# Reading a nanobody interface, one mutation at a time

Our target is an IPT/TIG domain-containing protein from Actinomycetes.

Target sequence: MPVRVTTPGGTSNGESFTYSASLPPKLVAVTPQSARTGDTIVIFGCKVNRARSVAFGGHPAESFTVLSDNVILAVVPSGTGTVPVTVTTPAGTSNPVRFTYT

Starting nanobody, numbered sequentially along the chain: QVQLQESGGGLVQAGGSLRLSCAGSGRLSDFLVVAWFRQAPGKEREFVSSILMSNGAAVYRDSVKGRFTIARDNAANAVYLQMNSLKPEDTAVYYCAAYSQSDKYLYWGQGTQVTVSS

Here is the predicted structure of the unmutated complex.
């Protein structure tokens, strides 16, 4: 969907003044890759600064803290098995990274 | 206040090896996790590898798996990143980072330059 900015820079004429689109977060890894409900894990990635949620198999993390645009701490919610971990920002939801309950 | 210091960077030919060290003013085994990041000019800082300090479990970004090894040495109070089969795309400033649960804070080192020539 093109950004329709009719007032501030809506027409392209070779200038680089279009809105910098926020990219969705990308996750690279979690450490540890397995843990118990209630444990803290570290999520590594990029574009996570504006995270609004962290999910483990669709269940929200017990809590989370954004430490930087590359690092989130998350407290593991109730669950079992191997599930995807994702982070959602206003720009979208990340790729999944696998996490295993122990 | 913890200070982290990286060492071991330098210039190496493609296919070569380097070993980076991360040392801290405090005991590194007291951190939850120690991680390596890197940043090339004009690019975003990116995760490379991490090690859980309680048991040594390691995680790597896909592009370095099989070439890089992160390890801890509690006796030497250091975390190492052994980098083998280096490629020009590995050229970057490498940063050590460590998360302290007690401080609820992520500490960063100053960085060490790695340059891989073709």
């Amino acid at each position: 969907m093109p950004v329709r900015v009719t007032t501030p820079g809506g027409t392209s004429n070779g200038e680089s003044f279009t809105y910098s689109a926020s990219l969705p977060p990308k996750l690279v890894a979690v450490t540890p890759q397995s843990a118990r409900t209630g444990d803290t894990i570290v999520i590594f990635g990029c574009k996570v600064n504006r995270a609004r949620s962290v999910a483990f198999g669709g269940h929200p993390a017990e809590s989370f803290t954004v430490l930087s645009d590359n690092v989130i701490l998350a407290v593991v919610p109730s669950g079992t098995g191997t599930v995807p971990v994702t982070v959602t920002t206003p720009a979208g939801t990340s790729n999944p990274v696998r996490f295993t309950y122990t | 206040q913890v200070q982290l210091q990286e060492s071991g960077g330098g210039l190496v030919q493609a296919g070569g090896s380097l070993r980076l060290s991360c040392a801290g003013s405090g005991r590194l085994s007291d951190f939850l996790v120690v991680a390596w990041f890197r940043q090339a000019p004009g690019k975003e800082r990116e995760f490379v590898s991490s090690i859980l300090m309680s048991n040594g479990a390691a995680v790597y970004r896909d592009s370095v798996k099989g070439r890089f090894t992160i390890a801890r040495d509690n006796a030497a109070n250091a975390v190492y990143l052994q980098m083998n089969s280096l490629k020009p795309e590995d050229t970057a400033v490498y940063y050590c980072a460590a998360y302290s649960q007690s401080d609820k804070y992520l500490y960063w080192g100053q960085g060490t330059q790695v340059t891989v020539s073709s």

Every structure and binding outcome here is a computational prediction, and none has been measured.

## 1. K104P

We begin in the nanobody's CDR3 with K104P, which is predicted to diminish binding sharply. The lysine has no stable contact with the target, yet with proline the model cannot place the binder reliably. Lost contacts do not explain this, though proline may restrict the loop's backbone. The starting design remains our template, the best design so far.

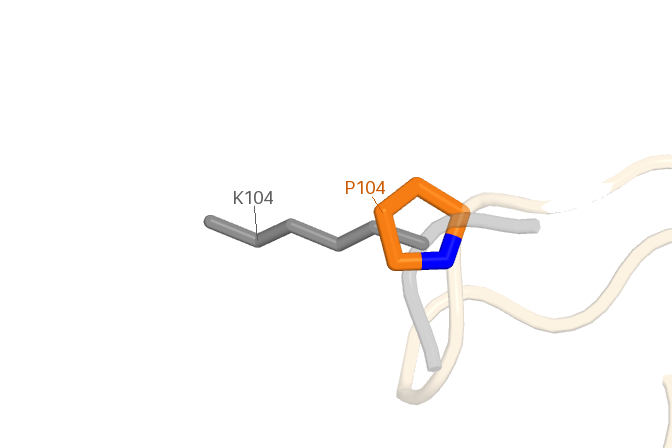
K104P, with the old side chain in gray and the new in orange; target residues, blue in these close-ups, are too distant to appear. Each close-up shows one of several predicted models, with close polar atoms joined by dashes; the text counts only contacts that most of the models share.

## 2. Y99P

Y99P, also in CDR3, is predicted to boost binding greatly. The tyrosine lies against target L67 and L73, whereas the proline meets V42. The pose shifts, and binder Q101 now touches target T40 and L73 and hydrogen-bonds to T40. Removing the bulky ring plausibly lets the loop settle onto these strands. This variant becomes the template.

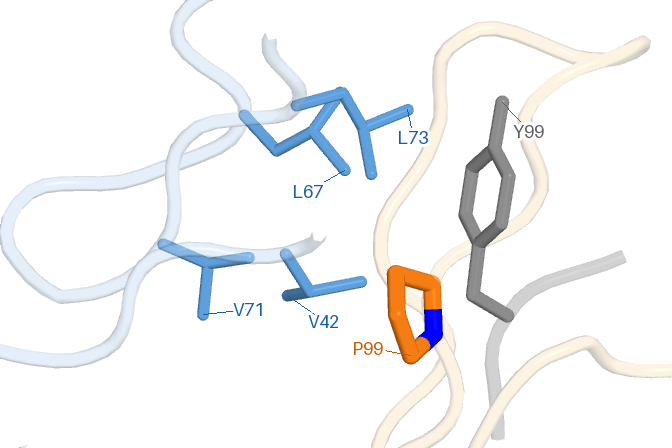
Y99P beside target V42, L67, V71 and L73.

## 3. S50V

In CDR2, S50V is predicted to diminish binding severely. The serine sits against target F44, so a greasier residue might seem a natural fit, but the valine variant has no dependable pose. Perhaps the site is too tight for a branched side chain, or needs the hydroxyl. We keep serine.

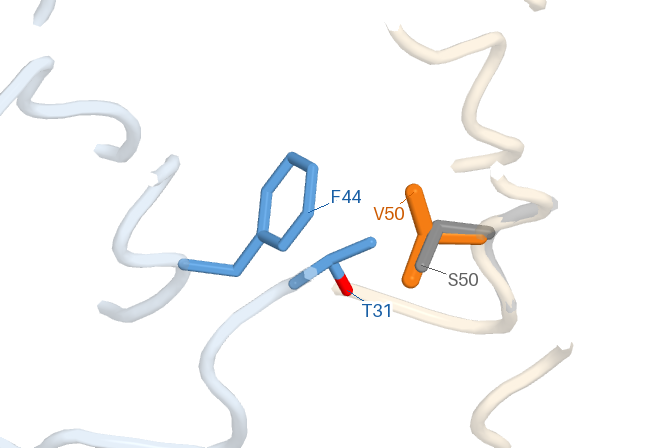
S50V laid onto the earlier pose, with target T31 and F44.

## 4. L106F

With L106F in CDR3, predicted binding hardly moves. Both side chains cover the hydrophobic target residues L67 and V71. Elsewhere, binder L32 reaches target T40 and V42, and S50 reaches T31, while F37 leaves V71 and R45 loses its backbone hydrogen bond to N70. These shifts may offset one another, and the template keeps leucine.

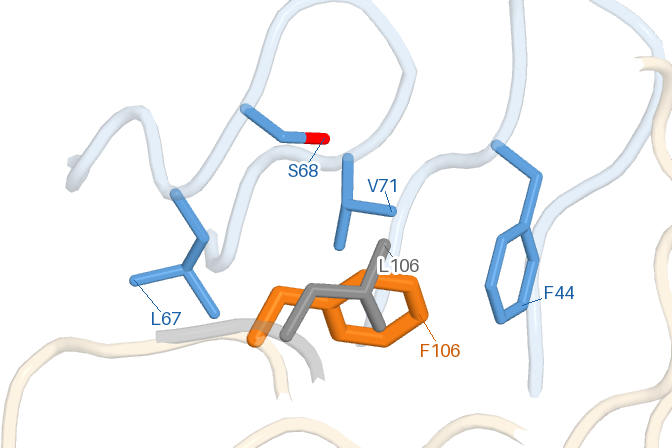
L106F near target F44, L67, S68 and V71.

## 5. V59S

A large drop in predicted binding follows V59S in CDR2. The valine makes a nonpolar contact with target A29, and with serine no convincing complex emerges. A smaller, polar side chain probably covers this part of the strand poorly. Valine stays.

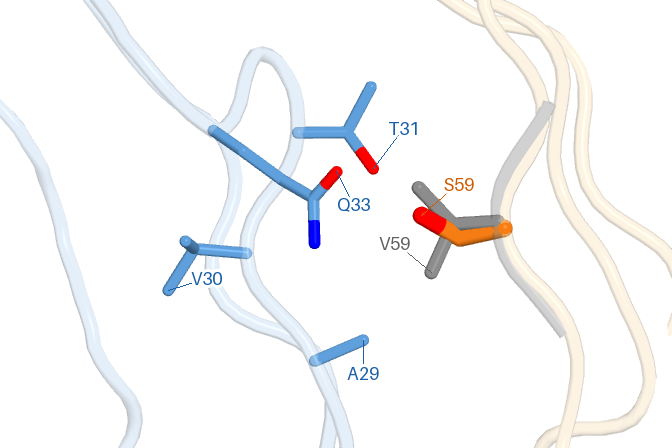
V59S superimposed on the earlier pose, with target A29, V30, T31 and Q33.

## 6. S50R

Back in CDR2, S50R is predicted to diminish binding substantially. The arginine keeps serine's contact with target F44 and adds both contact and a hydrogen bond with T31. But binder F37, L52 and K104 lose touch with target V71, P32 and T65, respectively. Making room for the long side chain seems to cost more than its hydrogen bond returns, so we discard the mutation.

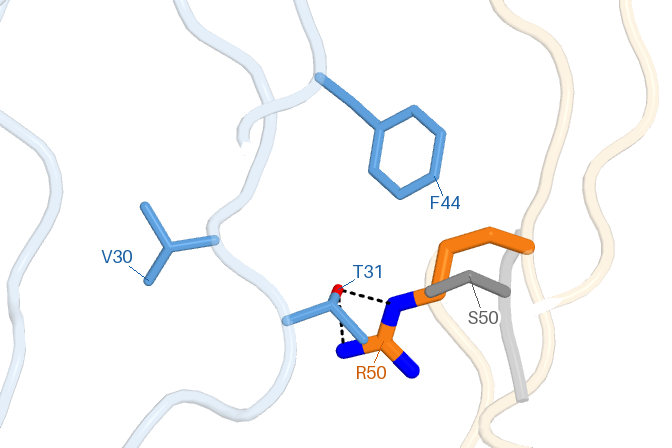
S50R alongside target V30, T31 and F44.

## 7. L52P

L52P, further along CDR2, is predicted to boost binding. The leucine touches target P32, and the proline touches both T31 and P32. Binder L32 also settles against target T40, I41 and V42. Framework R45 loses its hydrogen bond to target N70, while binder E44 moves away from the like charge of target D69. The benefit may come from this broader reseating, and we carry the proline forward.

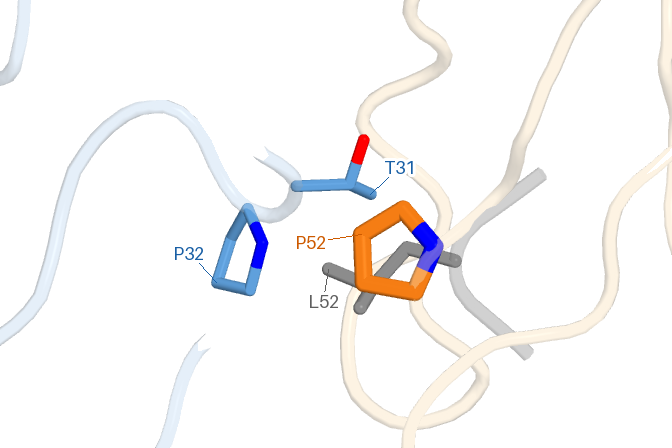
L52P next to target T31 and P32.

## 8. L32F

Turning to CDR1, we find that L32F is predicted to diminish binding. Phenylalanine keeps the leucine's contacts with target T40, I41 and V42 and extends to L73. The contacts alone do not account for the decline, although a rigid ring may fit less comfortably than leucine. The template is unchanged.

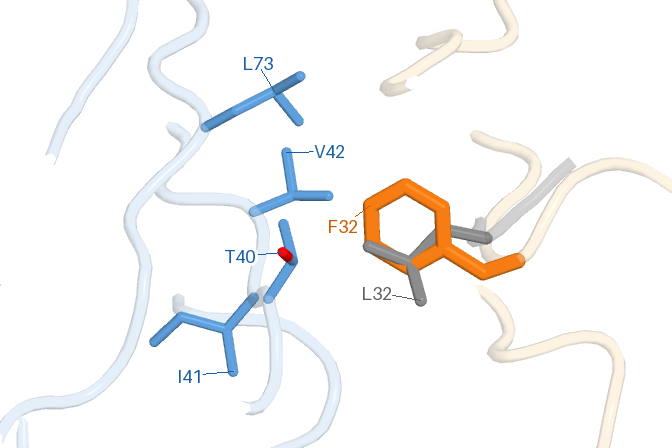
L32F with target T40, I41, V42 and L73.

## 9. P99V

P99V in CDR3 brings a boost in predicted binding. In this template the proline touches target V42 and L73, and valine does the same. Binder R45 regains its backbone hydrogen bond to target N70, K104 trades target T65 for L73, and L32 lets go of I41. Valine may suit this hydrophobic patch because it stays compact while freeing the backbone from proline's ring. This is our new template.

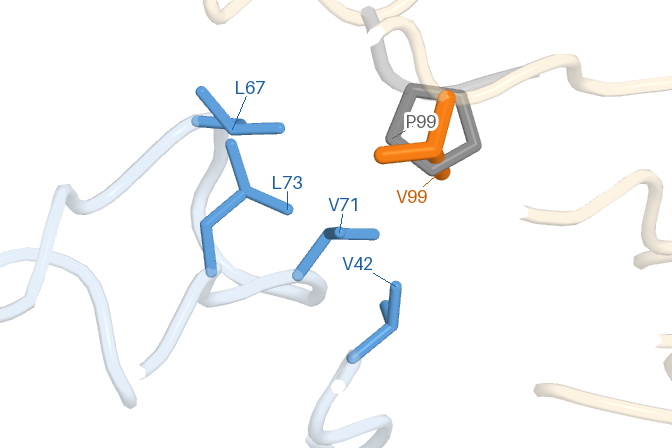
P99V among target V42, L67, V71 and L73.

## 10. V99I

At the same position, V99I leaves predicted binding about level. Isoleucine retains target V42 and L73 and also reaches F44. The site appears to have room for an extra carbon without rewarding it, so we stay with valine.

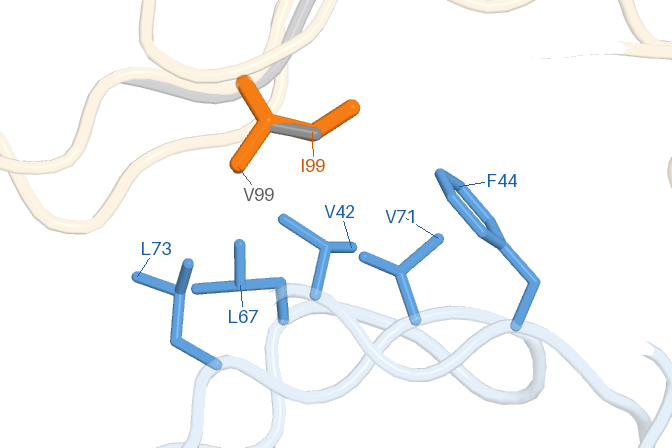
V99I with target V42, F44, L67, V71 and L73.

## 11. P52F

P52F in CDR2 is predicted to make little difference to binding. Phenylalanine holds on to target P32 but gives up T31, and binder V99 loses target L73. Notice that this weakens any claim that the T31 contact explains proline's advantage over leucine. The contacts do not tell us why both rings fare better. Proline remains.

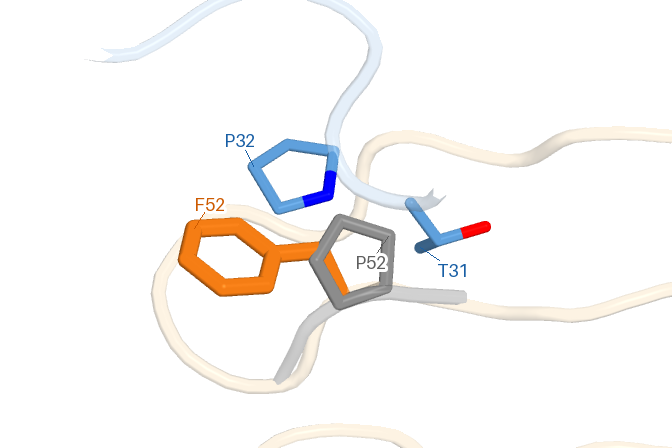
P52F beside target T31 and P32.

## 12. N55D

Predicted binding is essentially unchanged by N55D in CDR2. Neither asparagine nor aspartate makes a lasting contact with the target, so the added negative charge presumably has little to attract or repel. We leave the template as it is.

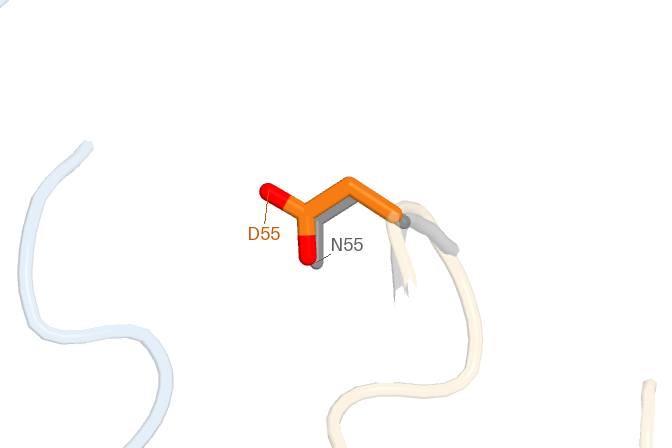
N55D, with no target residue near enough to draw.

## 13. V99W

V99W in CDR3 is predicted to diminish binding steeply. Tryptophan keeps valine's partners, target V42 and L73, and adds L67. Meanwhile, binder L32 loses target V42, V59 loses T31, and Q101 loses its hydrogen bond to T40. The large ring probably props the surfaces apart, at a cost to all three CDRs. We retain valine.

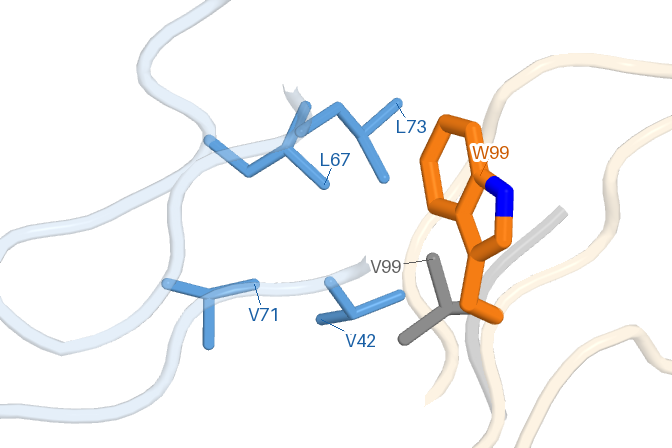
V99W against target V42, L67, V71 and L73.

## 14. V33Q

For V33Q in CDR1, the prediction is a heavy loss of binding. Valine spans target T31, V42 and F44, in the middle of the interface. Glutamine keeps only F44 and hydrogen-bonds to the backbone of target N70, with the binder in a different pose. A longer, polar side chain seems ill suited to the largely nonpolar spot that valine fills. We set this variant aside.

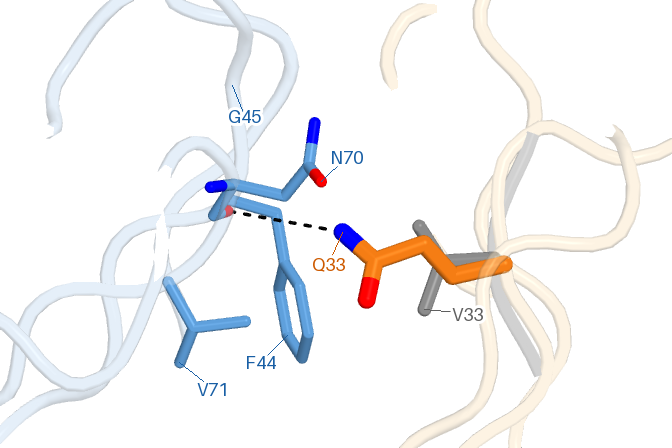
V33Q with target F44, G45, N70 and V71, the old binder laid onto the new pose.

## 15. Y105F

Y105F in CDR3 has no appreciable effect on predicted binding. Either ring only grazes target L67, which suggests that the tyrosine's hydroxyl contributes little here. The template keeps tyrosine.

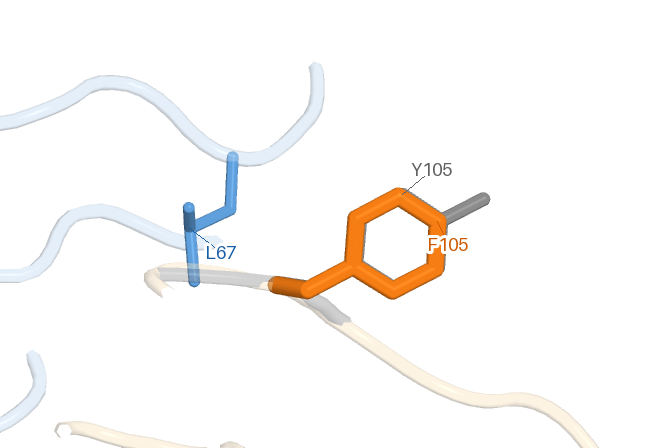
Y105F near target L67.

## 16. S50Y

S50Y in CDR2 is predicted to diminish binding by a wide margin. In the current template, serine touches target T31 and F44 and hydrogen-bonds to T31. Tyrosine adds A29 but loses that bond, while binder L32, V33 and A35 lose target T40, T31 and F44, respectively. Valine, arginine and tyrosine differ in chemistry, but all are larger than serine, so crowding is the simplest inference. Serine stays.

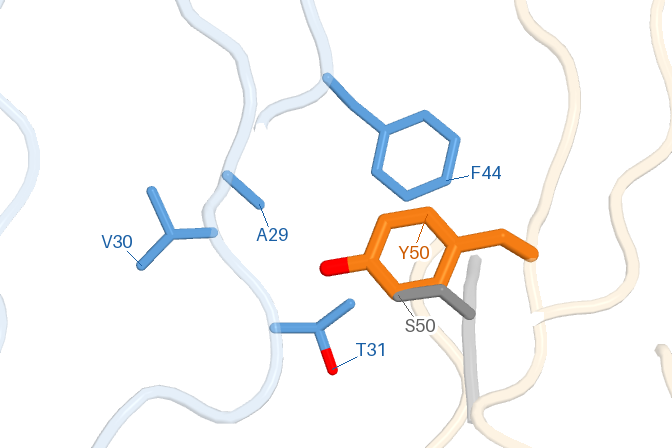
S50Y with target A29, V30, T31 and F44.

## 17. V99Y

V99Y, which restores the starting residue in CDR3, is predicted to diminish binding dramatically. Where valine meets target V42 and L73, tyrosine meets L67 and L73. Binder V59 slides from target T31 to A29, L32 loses V42, and Q101 no longer rests against T40. As with tryptophan, aromatic bulk here appears to unseat the neighbors. We keep valine.

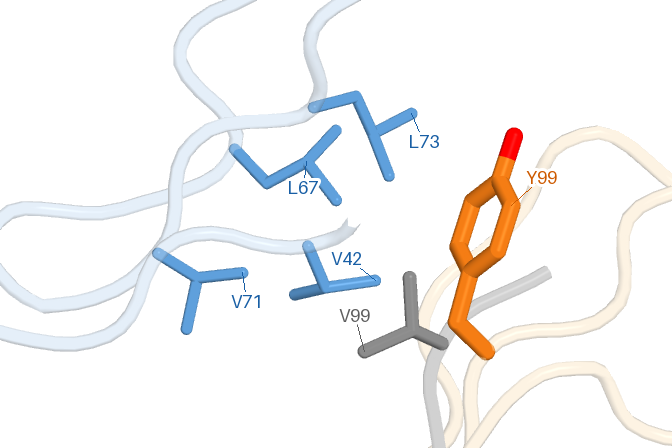
V99Y beside target V42, L67, V71 and L73.

## 18. Q101E

With Q101E in CDR3, binding is predicted to hold steady. Glutamate, like glutamine, lies against target T40 and hydrogen-bonds to it. Both can accept a hydrogen bond from threonine, so their shared shape may matter more than charge. Glutamine remains in the template.

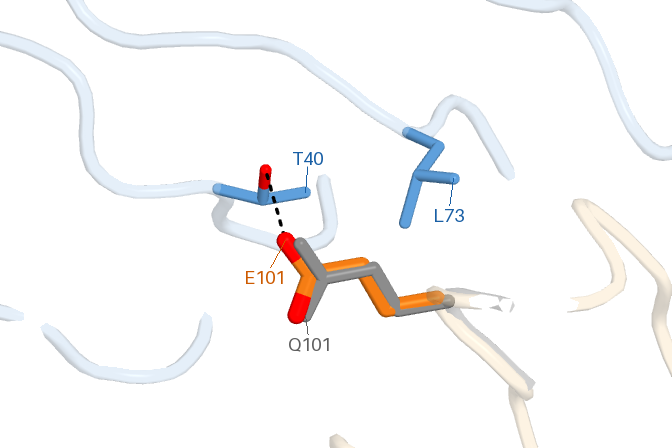
Q101E near target T40 and L73.

## 19. L106I

L106I in CDR3 is predicted to be roughly neutral for binding. Isoleucine covers target L67 and V71 just as leucine does. Together with the phenylalanine variant, this suggests a patch that accepts several hydrophobic shapes. We retain leucine.

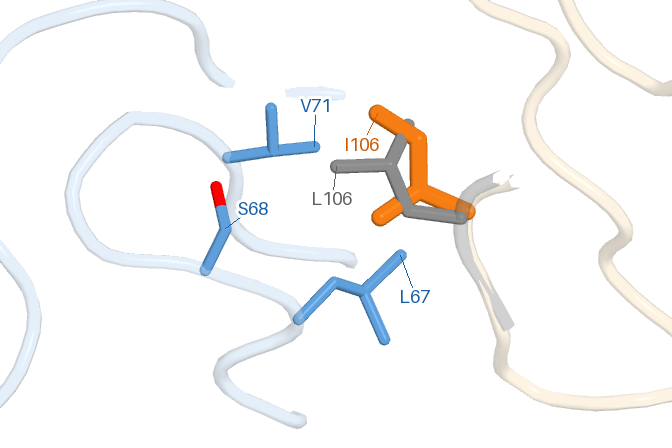
L106I with target L67, S68 and V71.

## What this target wants from a binder

Our best design carries L52P and Y99V, the latter reached by way of proline. Its interface is modelled with confidence, and it is predicted to bind far better than the starting nanobody.

Final sequence: QVQLQESGGGLVQAGGSLRLSCAGSGRLSDFLVVAWFRQAPGKEREFVSSIPMSNGAAVYRDSVKGRFTIARDNAANAVYLQMNSLKPEDTAVYYCAAVSQSDKYLYWGQGTQVTVSS

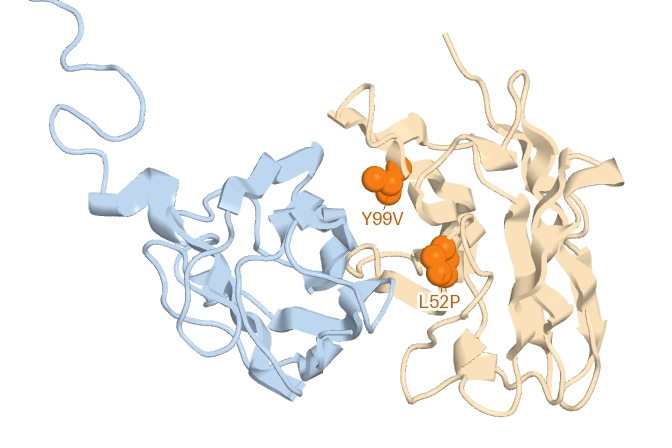
The final complex, with the target in pale blue, the binder in pale orange and the side chains that differ from the start as orange spheres.

The predictions favor close, mostly nonpolar coverage of the target's strands around T31, V42, F44, L67, V71 and L73. Binder position 99 does best with a compact, branched hydrophobe, valine or isoleucine, against target V42 and L73. They also favor valine at 33, small serine at 50 beside target T31 and F44, valine at 59, and leucine at 32 over target T40 and V42.

There is more freedom elsewhere in the binder. Proline or phenylalanine at 52 suits target P32, glutamine or glutamate at 101 hydrogen-bonds to T40, and leucine, isoleucine or phenylalanine at 106 covers L67 and V71. Positions 55 and 105 tolerate the conservative mutations tried.

Several other binder residues support the modelled interface, though their importance is untested. A35, F37 and F47 surround target F44, E44 forms a salt bridge with target K47, and R45 makes a backbone hydrogen bond to target N70.

The predictions argue against large aromatics at 99, bigger side chains at 50, phenylalanine at 32, polar replacements at 33 or 59, and proline at 104. Above all, they favor side chains that fit without displacing their neighbors, since an added contact often comes with no gain in predicted binding.